Side-chain substitutions in a minibinder against a bacterial alpha/beta fold hydrolase

The target is a bacterial hydrolase of the alpha/beta fold, possibly one domain of a larger protein.

Target sequence: MSSTETSPIRKDFPFESRFLEVGGYKLHYIDQGSGDPILYLHGNPTWSYTWRNVIPYFENSARCIAVDLIGMGRSDKPDIGYTFLEHVEYMTRFIEKLGLRNVILVGHDWGVAIGLHYAMLHPGNVKGIAMIEPQALYPSAD

Starting binder sequence: MVLDDLDFGNYRLKVFFLNANSNNPFPDDARKIIIVVIRRDPDDTGPFTKEELPDLWVIVIKALLEYLKRDRR

Here is the predicted structure of the unmutated complex.
Amino acid sequence: MSSTETSPIRKDFPFESRFLEVGGYKLHYIDQGSGDPILYLHGNPTWSYTWRNVIPYFENSARCIAVDLIGMGRSDKPDIGYTFLEHVEYMTRFIEKLGLRNVILVGHDWGVAIGLHYAMLHPGNVKGIAMIEPQALYPSAD
Amino acid sequence: MVLDDLDFGNYRLKVFFLNANSNNPFPDDARKIIIVVIRRDPDDTGPFTKEELPDLWVIVIKALLEYLKRDRR
């Protein structure tokens, strides 16, 4: 009864839906505001809609981007393995194709793992990470 | 690497400053700031509720942005 604000507007998406083609599939995302990018990574079983009550606090001073992971929300749902590394690859390509530089990552649950792995592989492009419920420290790709 | 540990009601914010070192690809004086939110009770491992998450996110993101501003001055 609480995934949306009072759920009265729960079927409405209060942001412009945007799509970016990555690896032959479309990833849905929110892109609000301007300035330094904050990338919001949802967990399971949510989608970018979960950030609707967070983004308004920051969109006047930052560029708030919230992406739906491949297979979730309004992103395409291809018949793939949905492994952790596949999620990281789609996220990496999303960040690169959207041109996000010096990113602040905001990760919840599964999104924490994806975000931390991205930051380990691309440390020069991440300046900060906020996380809630970090479930796993992923082993380094030594 | 915990640099700061902030109490906030039923939650704790752990702030990590990842320092540049000889193998760090960041600029020499740059560092990452990571803020993790955990419950105060270590035995409470359940997920945060949908009602508490938005306010908690605003708190933790504001804290992160404030720490990043200090590094820019």

The site comprises the target's strand from Ile129 to Ile132 and the neighbouring surface, including Trp51, Val54, Phe58 and Val106. The 73-residue binder meets it with its third strand, a helix and adjoining loops. Binding was never measured, and every structure and effect described here is a computed prediction. All substitutions are in the binder, and the starting sequence is the first lead.

1. The modelled complex suggests that serine in place of Ile33, with arginine in place of Trp57, greatly loosens binding. No reliable pose emerges. In the current lead, the backbone of Ile33 pairs with target Ile129, and Trp57 lies among target Trp51, Val54, Val106 and Ile132. Such greasy surroundings probably suit a charge poorly, although the serine may contribute.

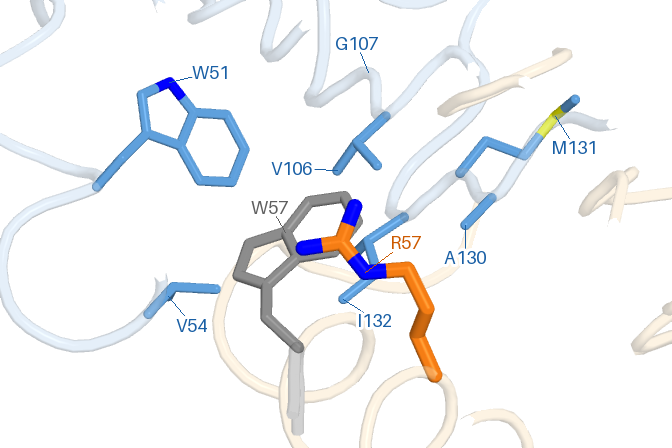
Arginine in place of Trp57, laid onto the earlier pose near target Trp51, Val54 and Ile132, with the old side chain gray, the new one orange and target residues blue. The close-ups each come from a single predicted structure, whose polar contacts are dashed; the discussion ignores those that don't recur across predictions.

2. The design with leucine in place of Phe48 and alanine in place of Leu65 should bind far less avidly than the current lead. Its placement is too uncertain to interpret. Phe48 had rested against target Ile132 and Glu133, and Leu65 against target Phe58, so shrinking both plausibly removes hydrophobic support from separate parts of the site.

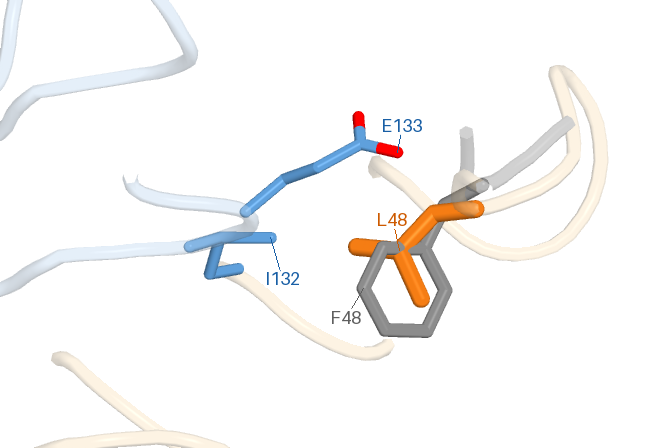
Leucine in place of Phe48, beside target Ile132 and Glu133.

3. With leucine in place of Phe48 and arginine in place of Leu53, predicted affinity is diminished. Leu48 still touches target Glu133, but neither new side chain reaches target Ile132, as both old ones did. Uncovering that nonpolar residue seems to outweigh a new salt bridge from binder Glu52 to target Arg52.

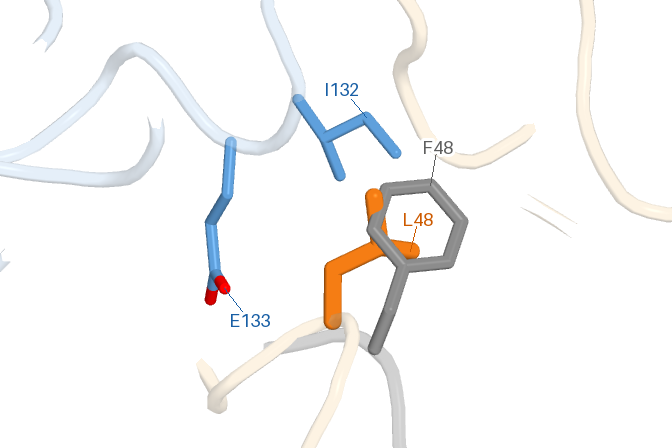
Leucine in place of Phe48, with target Ile132 and Glu133.

4. The computed affinity of the design with valine in place of both Ile34 and Ile35 comes out ahead. The pose shifts: Val34 forms backbone hydrogen bonds with target Lys127 and Ile129, while Val35 trades its backbone pairing for packing against target Met131. Valine retains the branching that favours strands, and its smaller size may ease the fit. This design becomes the current lead.

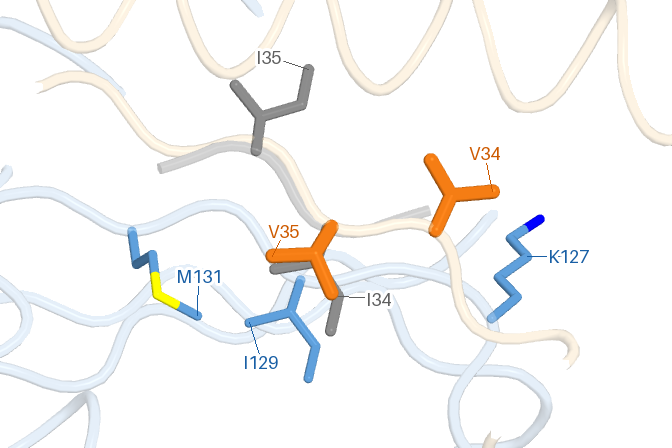
Valine in place of Ile34 and Ile35, along target Lys127, Ile129 and Met131.

5. For leucine in place of Lys32 and alanine in place of Trp57, predicted binding stays about where it was. Of the tryptophan's broad contacts, alanine keeps only target Val54 and Ile132. The pose shifts, however, and Leu32 settles against target Val126, Gly128 and Ile129, where the lysine had only grazed Lys127. Gain may offset loss, and the lead is unchanged.

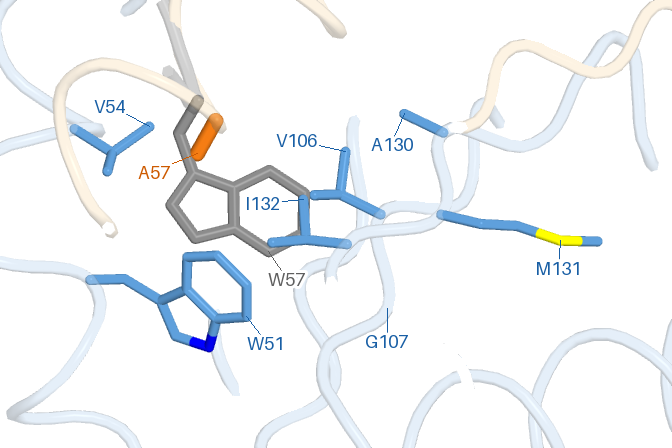
Alanine in place of Trp57, facing target Trp51, Val54, Val106 and Ile132.

6. Introducing alanine in place of Ile33 and glutamate in place of Lys50 should make binding weaker. Ile33 had covered target Pro123, Val126, Gly128 and Ile129, a patch that alanine scarcely reaches, and backbone bonds to target Lys127 and Met131 disappear. Glu50 gains a salt bridge to target Arg52, apparently too little to compensate.

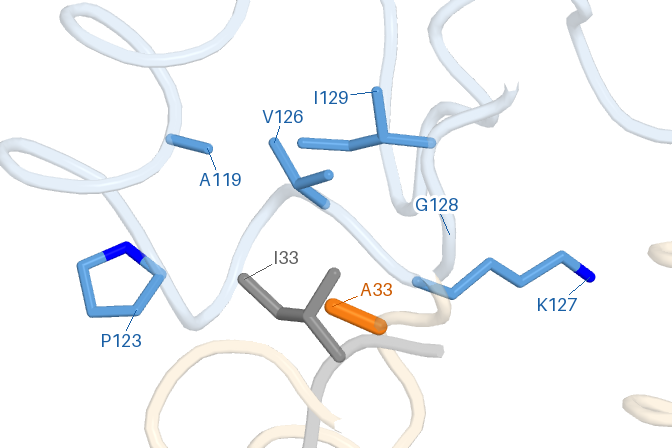
Alanine in place of Ile33, near target Pro123, Val126 and Ile129.

7. The model suggests that phenylalanine in place of Ala30, with leucine in place of Val37, tightens binding. Where alanine only brushed target Pro123, the ring lies against both Ala119 and Pro123. Val37 had touched target Met131 and Pro134; in the shifted pose, Leu37 pairs with the Met131 backbone and contacts Ile132. Binder Pro25 and Phe26 also reach target Tyr138. Wider hydrophobic coverage is a plausible cause, and both substitutions enter the current lead.

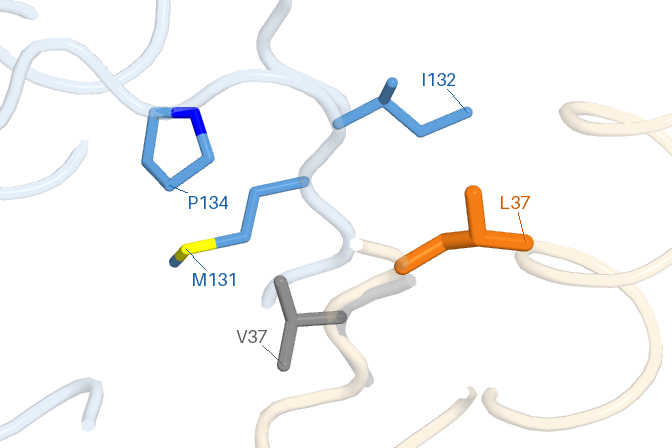
Leucine in place of Val37, beside target Met131, Ile132 and Pro134.

8. The design with arginine in place of Ser22 and phenylalanine in place of Leu53 should bind less avidly than the current lead. Position 22 makes no lasting contact in either form. Phe53 meets target His108 instead of Ile132, and binder Phe48 loses its backbone hydrogen bond to target Glu133, suggesting that the bulkier ring disturbs this corner.

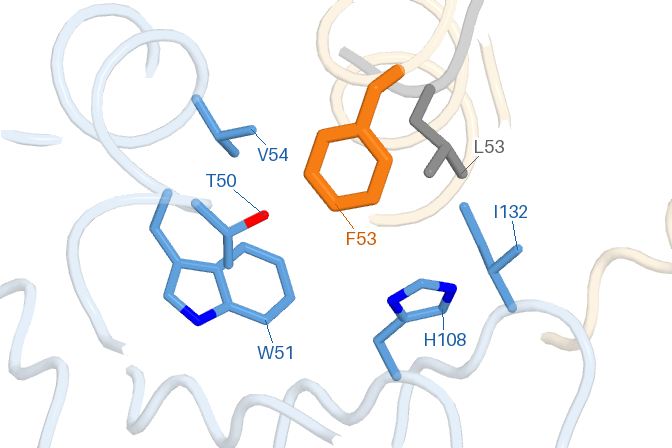
Phenylalanine in place of Leu53, near target His108 and Ile132.

9. With aspartate in place of both Phe48 and Glu51, predicted affinity is sharply diminished. Asp48 leaves the target, and binder Leu53 also loses target Ile132. Asp51, whose predecessor hardly touched the target, forms a salt bridge with its Arg52, and binder Arg39 forms one with target Glu133. These ion pairs seem a poor exchange for hydrophobic packing.

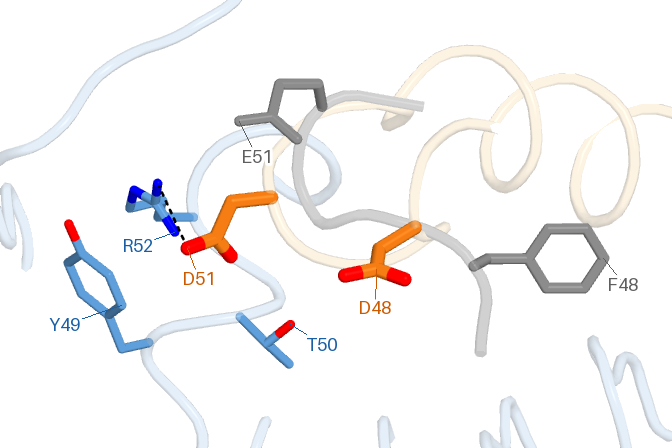
Aspartate in place of Glu51 and Phe48, with the old binder laid onto the new pose near target Tyr49, Thr50 and Arg52.

10. The computed affinity of the design with asparagine in place of Phe48 and glutamine in place of Leu64 falls far behind. The model finds no dependable arrangement. Leu64 had covered target Gly128, Ile129 and Ala130, and Phe48 had covered Ile132. Amides are costly to bury without hydrogen-bond partners, which may account for the decline.

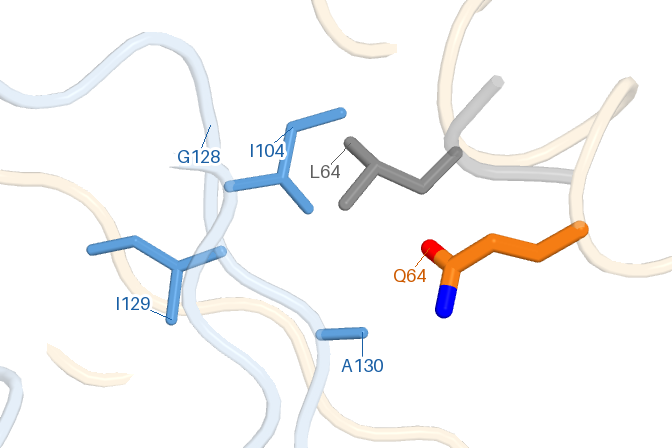
Glutamine in place of Leu64, laid onto the earlier pose by target Gly128, Ile129 and Ala130.

11. For glutamine in place of Phe30 and valine in place of Leu37, predicted binding gets worse. Gln30 abandons target Ala119 and Pro123, while Val37 touches target Met131 and Glu133 without the leucine's backbone bond. The pose shifts, and binder Pro25 and Phe26 lose target Met120. This fits design 7, again without separating the two positions.

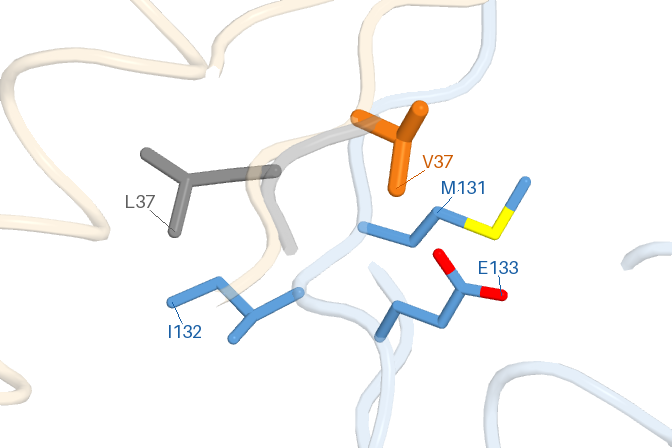
Valine in place of Leu37, beside target Met131, Ile132 and Glu133.

12. Introducing aspartate in place of Asn21 and glutamate in place of Lys50 should leave binding essentially no different. Neither original residue holds the target, nor does Asp21. Glu50 again pairs with target Arg52, perhaps gaining little because water competes for the charges. The lead stands, and the alanine becomes the likelier cause of the decline in design 6.

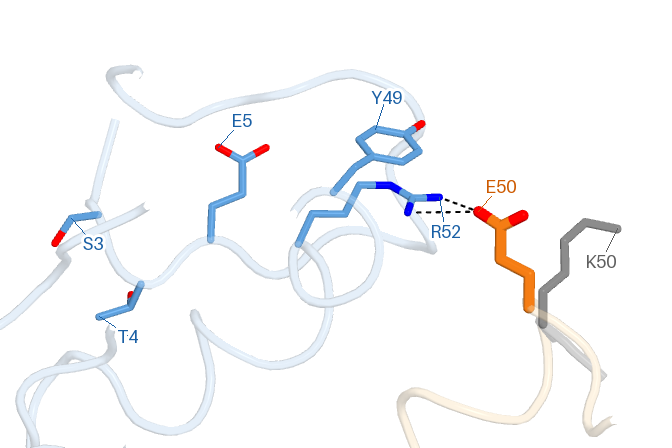
Glutamate in place of Lys50, near target Tyr49 and Arg52.

13. The modelled complex suggests that tyrosine in place of Phe16, with arginine in place of Ser22, does not appreciably change binding. Tyr16 adds a peripheral contact with target Ser140, and position 22 remains free. The lead is kept, and the apparent tolerance of Arg22 points to Phe53 as the liability in design 8.

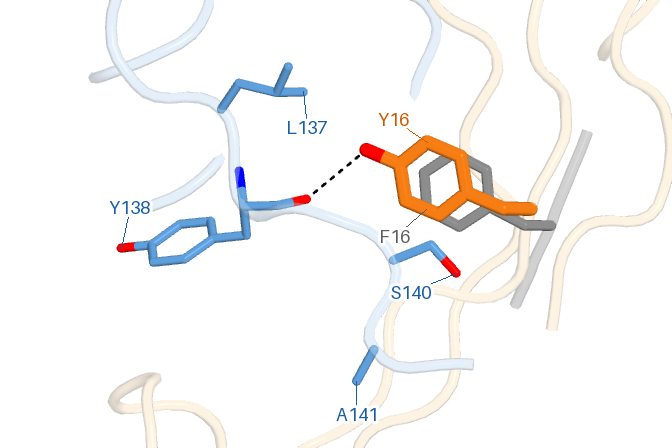
Tyrosine in place of Phe16, near target Tyr138 and Ser140.

14. The design with tyrosine in place of Phe26 and methionine in place of Phe48 should bind far less avidly. Tyr26 keeps target Met120 but loses Tyr138, as does binder Pro25. Met48 still touches target Ile132 and Glu133, but its backbone hydrogen bond is gone, and binder Leu53 leaves Ile132. These conservative changes may unsettle both loops together.

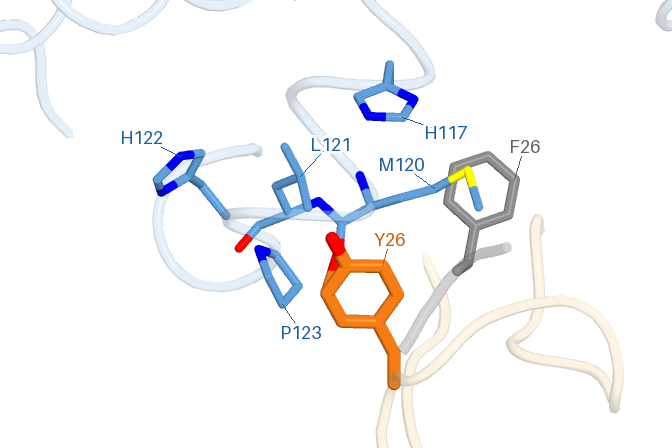
Tyrosine in place of Phe26, with the old binder laid onto the new pose near target Met120 and Pro123.

15. With arginine in place of Leu65 and alanine in place of Arg72, predicted affinity is roughly retained. Arg65 preserves the leucine's contact with target Phe58, presumably through its aliphatic stem, and adds hydrogen bonds to target Ser61. Position 72 stays clear of the target. Neither substitution is carried forward.

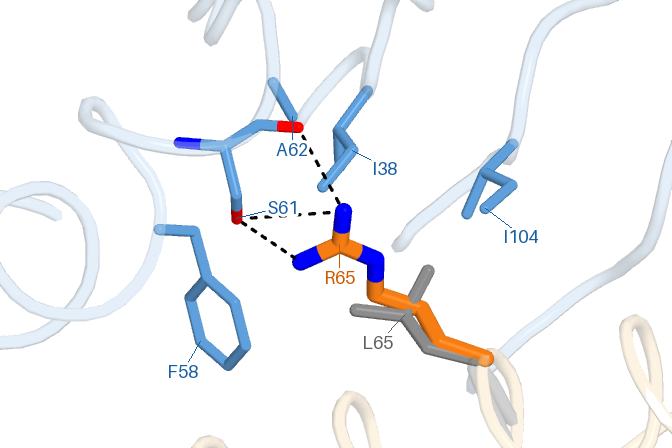
Arginine in place of Leu65, beside target Phe58 and Ser61.

16. The computed affinity of the design with isoleucine in place of Phe30 and glutamate in place of Trp57 comes out far behind. Ile30 only skims target Pro123, and the shifted pose draws binder Pro25 off target Met120 and Tyr138. Glu57 remains against target Trp51, Val54 and Ile132 but loses Val106, Gly107, His108 and Met131. Since alanine was tolerated here in design 5, charge may matter more than lost bulk, though the accompanying substitutions differ.

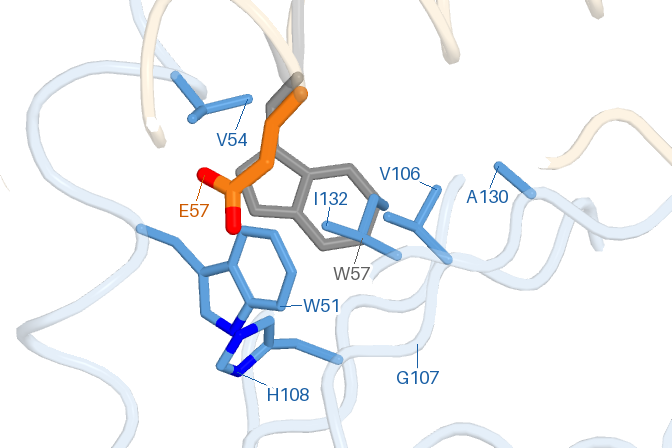
Glutamate in place of Trp57, among target Trp51, Val54, Val106 and Ile132.

17. For isoleucine in place of Val34 and arginine in place of Leu65, predicted binding gets much worse. Ile34 keeps target Met131 but loses Ile129, the pose shifts, and Arg65 has no steady contact where leucine met target Phe58. Because Arg65 was tolerated in design 15, the larger strand residue, alone or in combination, probably displaces the binder.

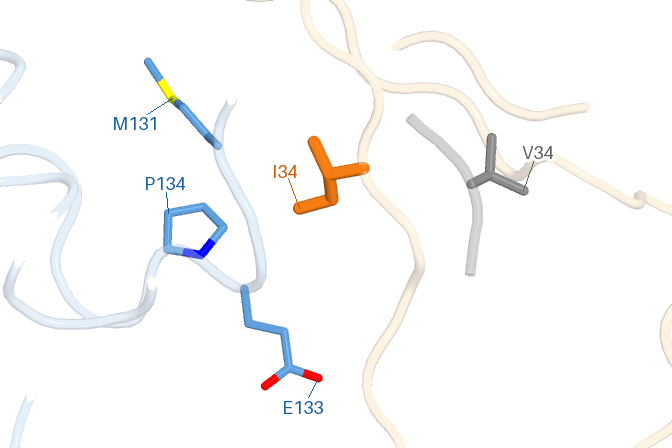
Isoleucine in place of Val34, with the old binder laid onto the new pose near target Met131, Glu133 and Pro134.

18. Introducing alanine in place of Leu18 and methionine in place of Leu64 should make binding weaker. Ala18 gives up a marginal contact with target Leu116. Met64 keeps the leucine's partners and adds target Ile104, yet binder Val34 loses target Ile129 and Met131. The strand may be subtly displaced, but the contacts do not show which substitution is responsible.

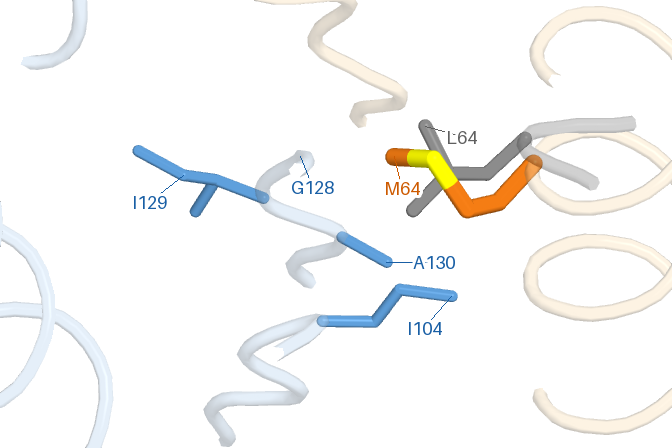
Methionine in place of Leu64, against target Ile104, Gly128, Ile129 and Ala130.

The best design overall is design 7, which differs from the start by Phe30, Val34, Val35 and Leu37. Its interface is modelled with confidence, and it is predicted to bind far better than the starting binder.

Final binder sequence: MVLDDLDFGNYRLKVFFLNANSNNPFPDDFRKIVVVLIRRDPDDTGPFTKEELPDLWVIVIKALLEYLKRDRR

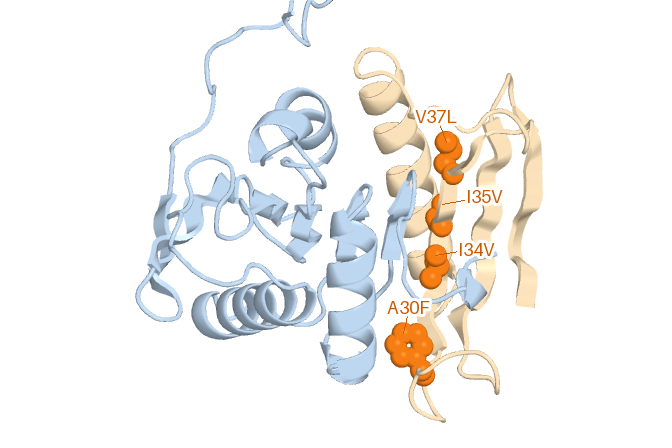
The final complex, with the target pale blue, the binder pale orange and the side chains that differ from the start as orange spheres.

The predictions favour a binder that pairs its backbone with target Ile129 and Met131 and surrounds this pairing with well-fitted hydrophobic side chains. On the binder's strand, that means isoleucine at 33, valine at 34 and 35, and leucine at 37. In the adjoining loop, Phe26 covers target Met120 and Tyr138, and Phe30 covers Ala119 and Pro123. Binder Phe48 and Leu53 enclose target Ile132, and every design replacing either fares worse. On the binder's helix, Trp57 fills the hollow by target Trp51 and Val106, although alanine is tolerated alongside Leu32. Leucine suits position 64, while position 65 can accept arginine if it still reaches target Phe58.

Because the substitutions came in pairs, these single-position preferences remain inferences. The predictions argue against charge at binder position 57, polar residues at 30, 48 and 64, extra bulk at 34 and 53, and trading nonpolar packing for salt bridges to target Arg52 or Glu133.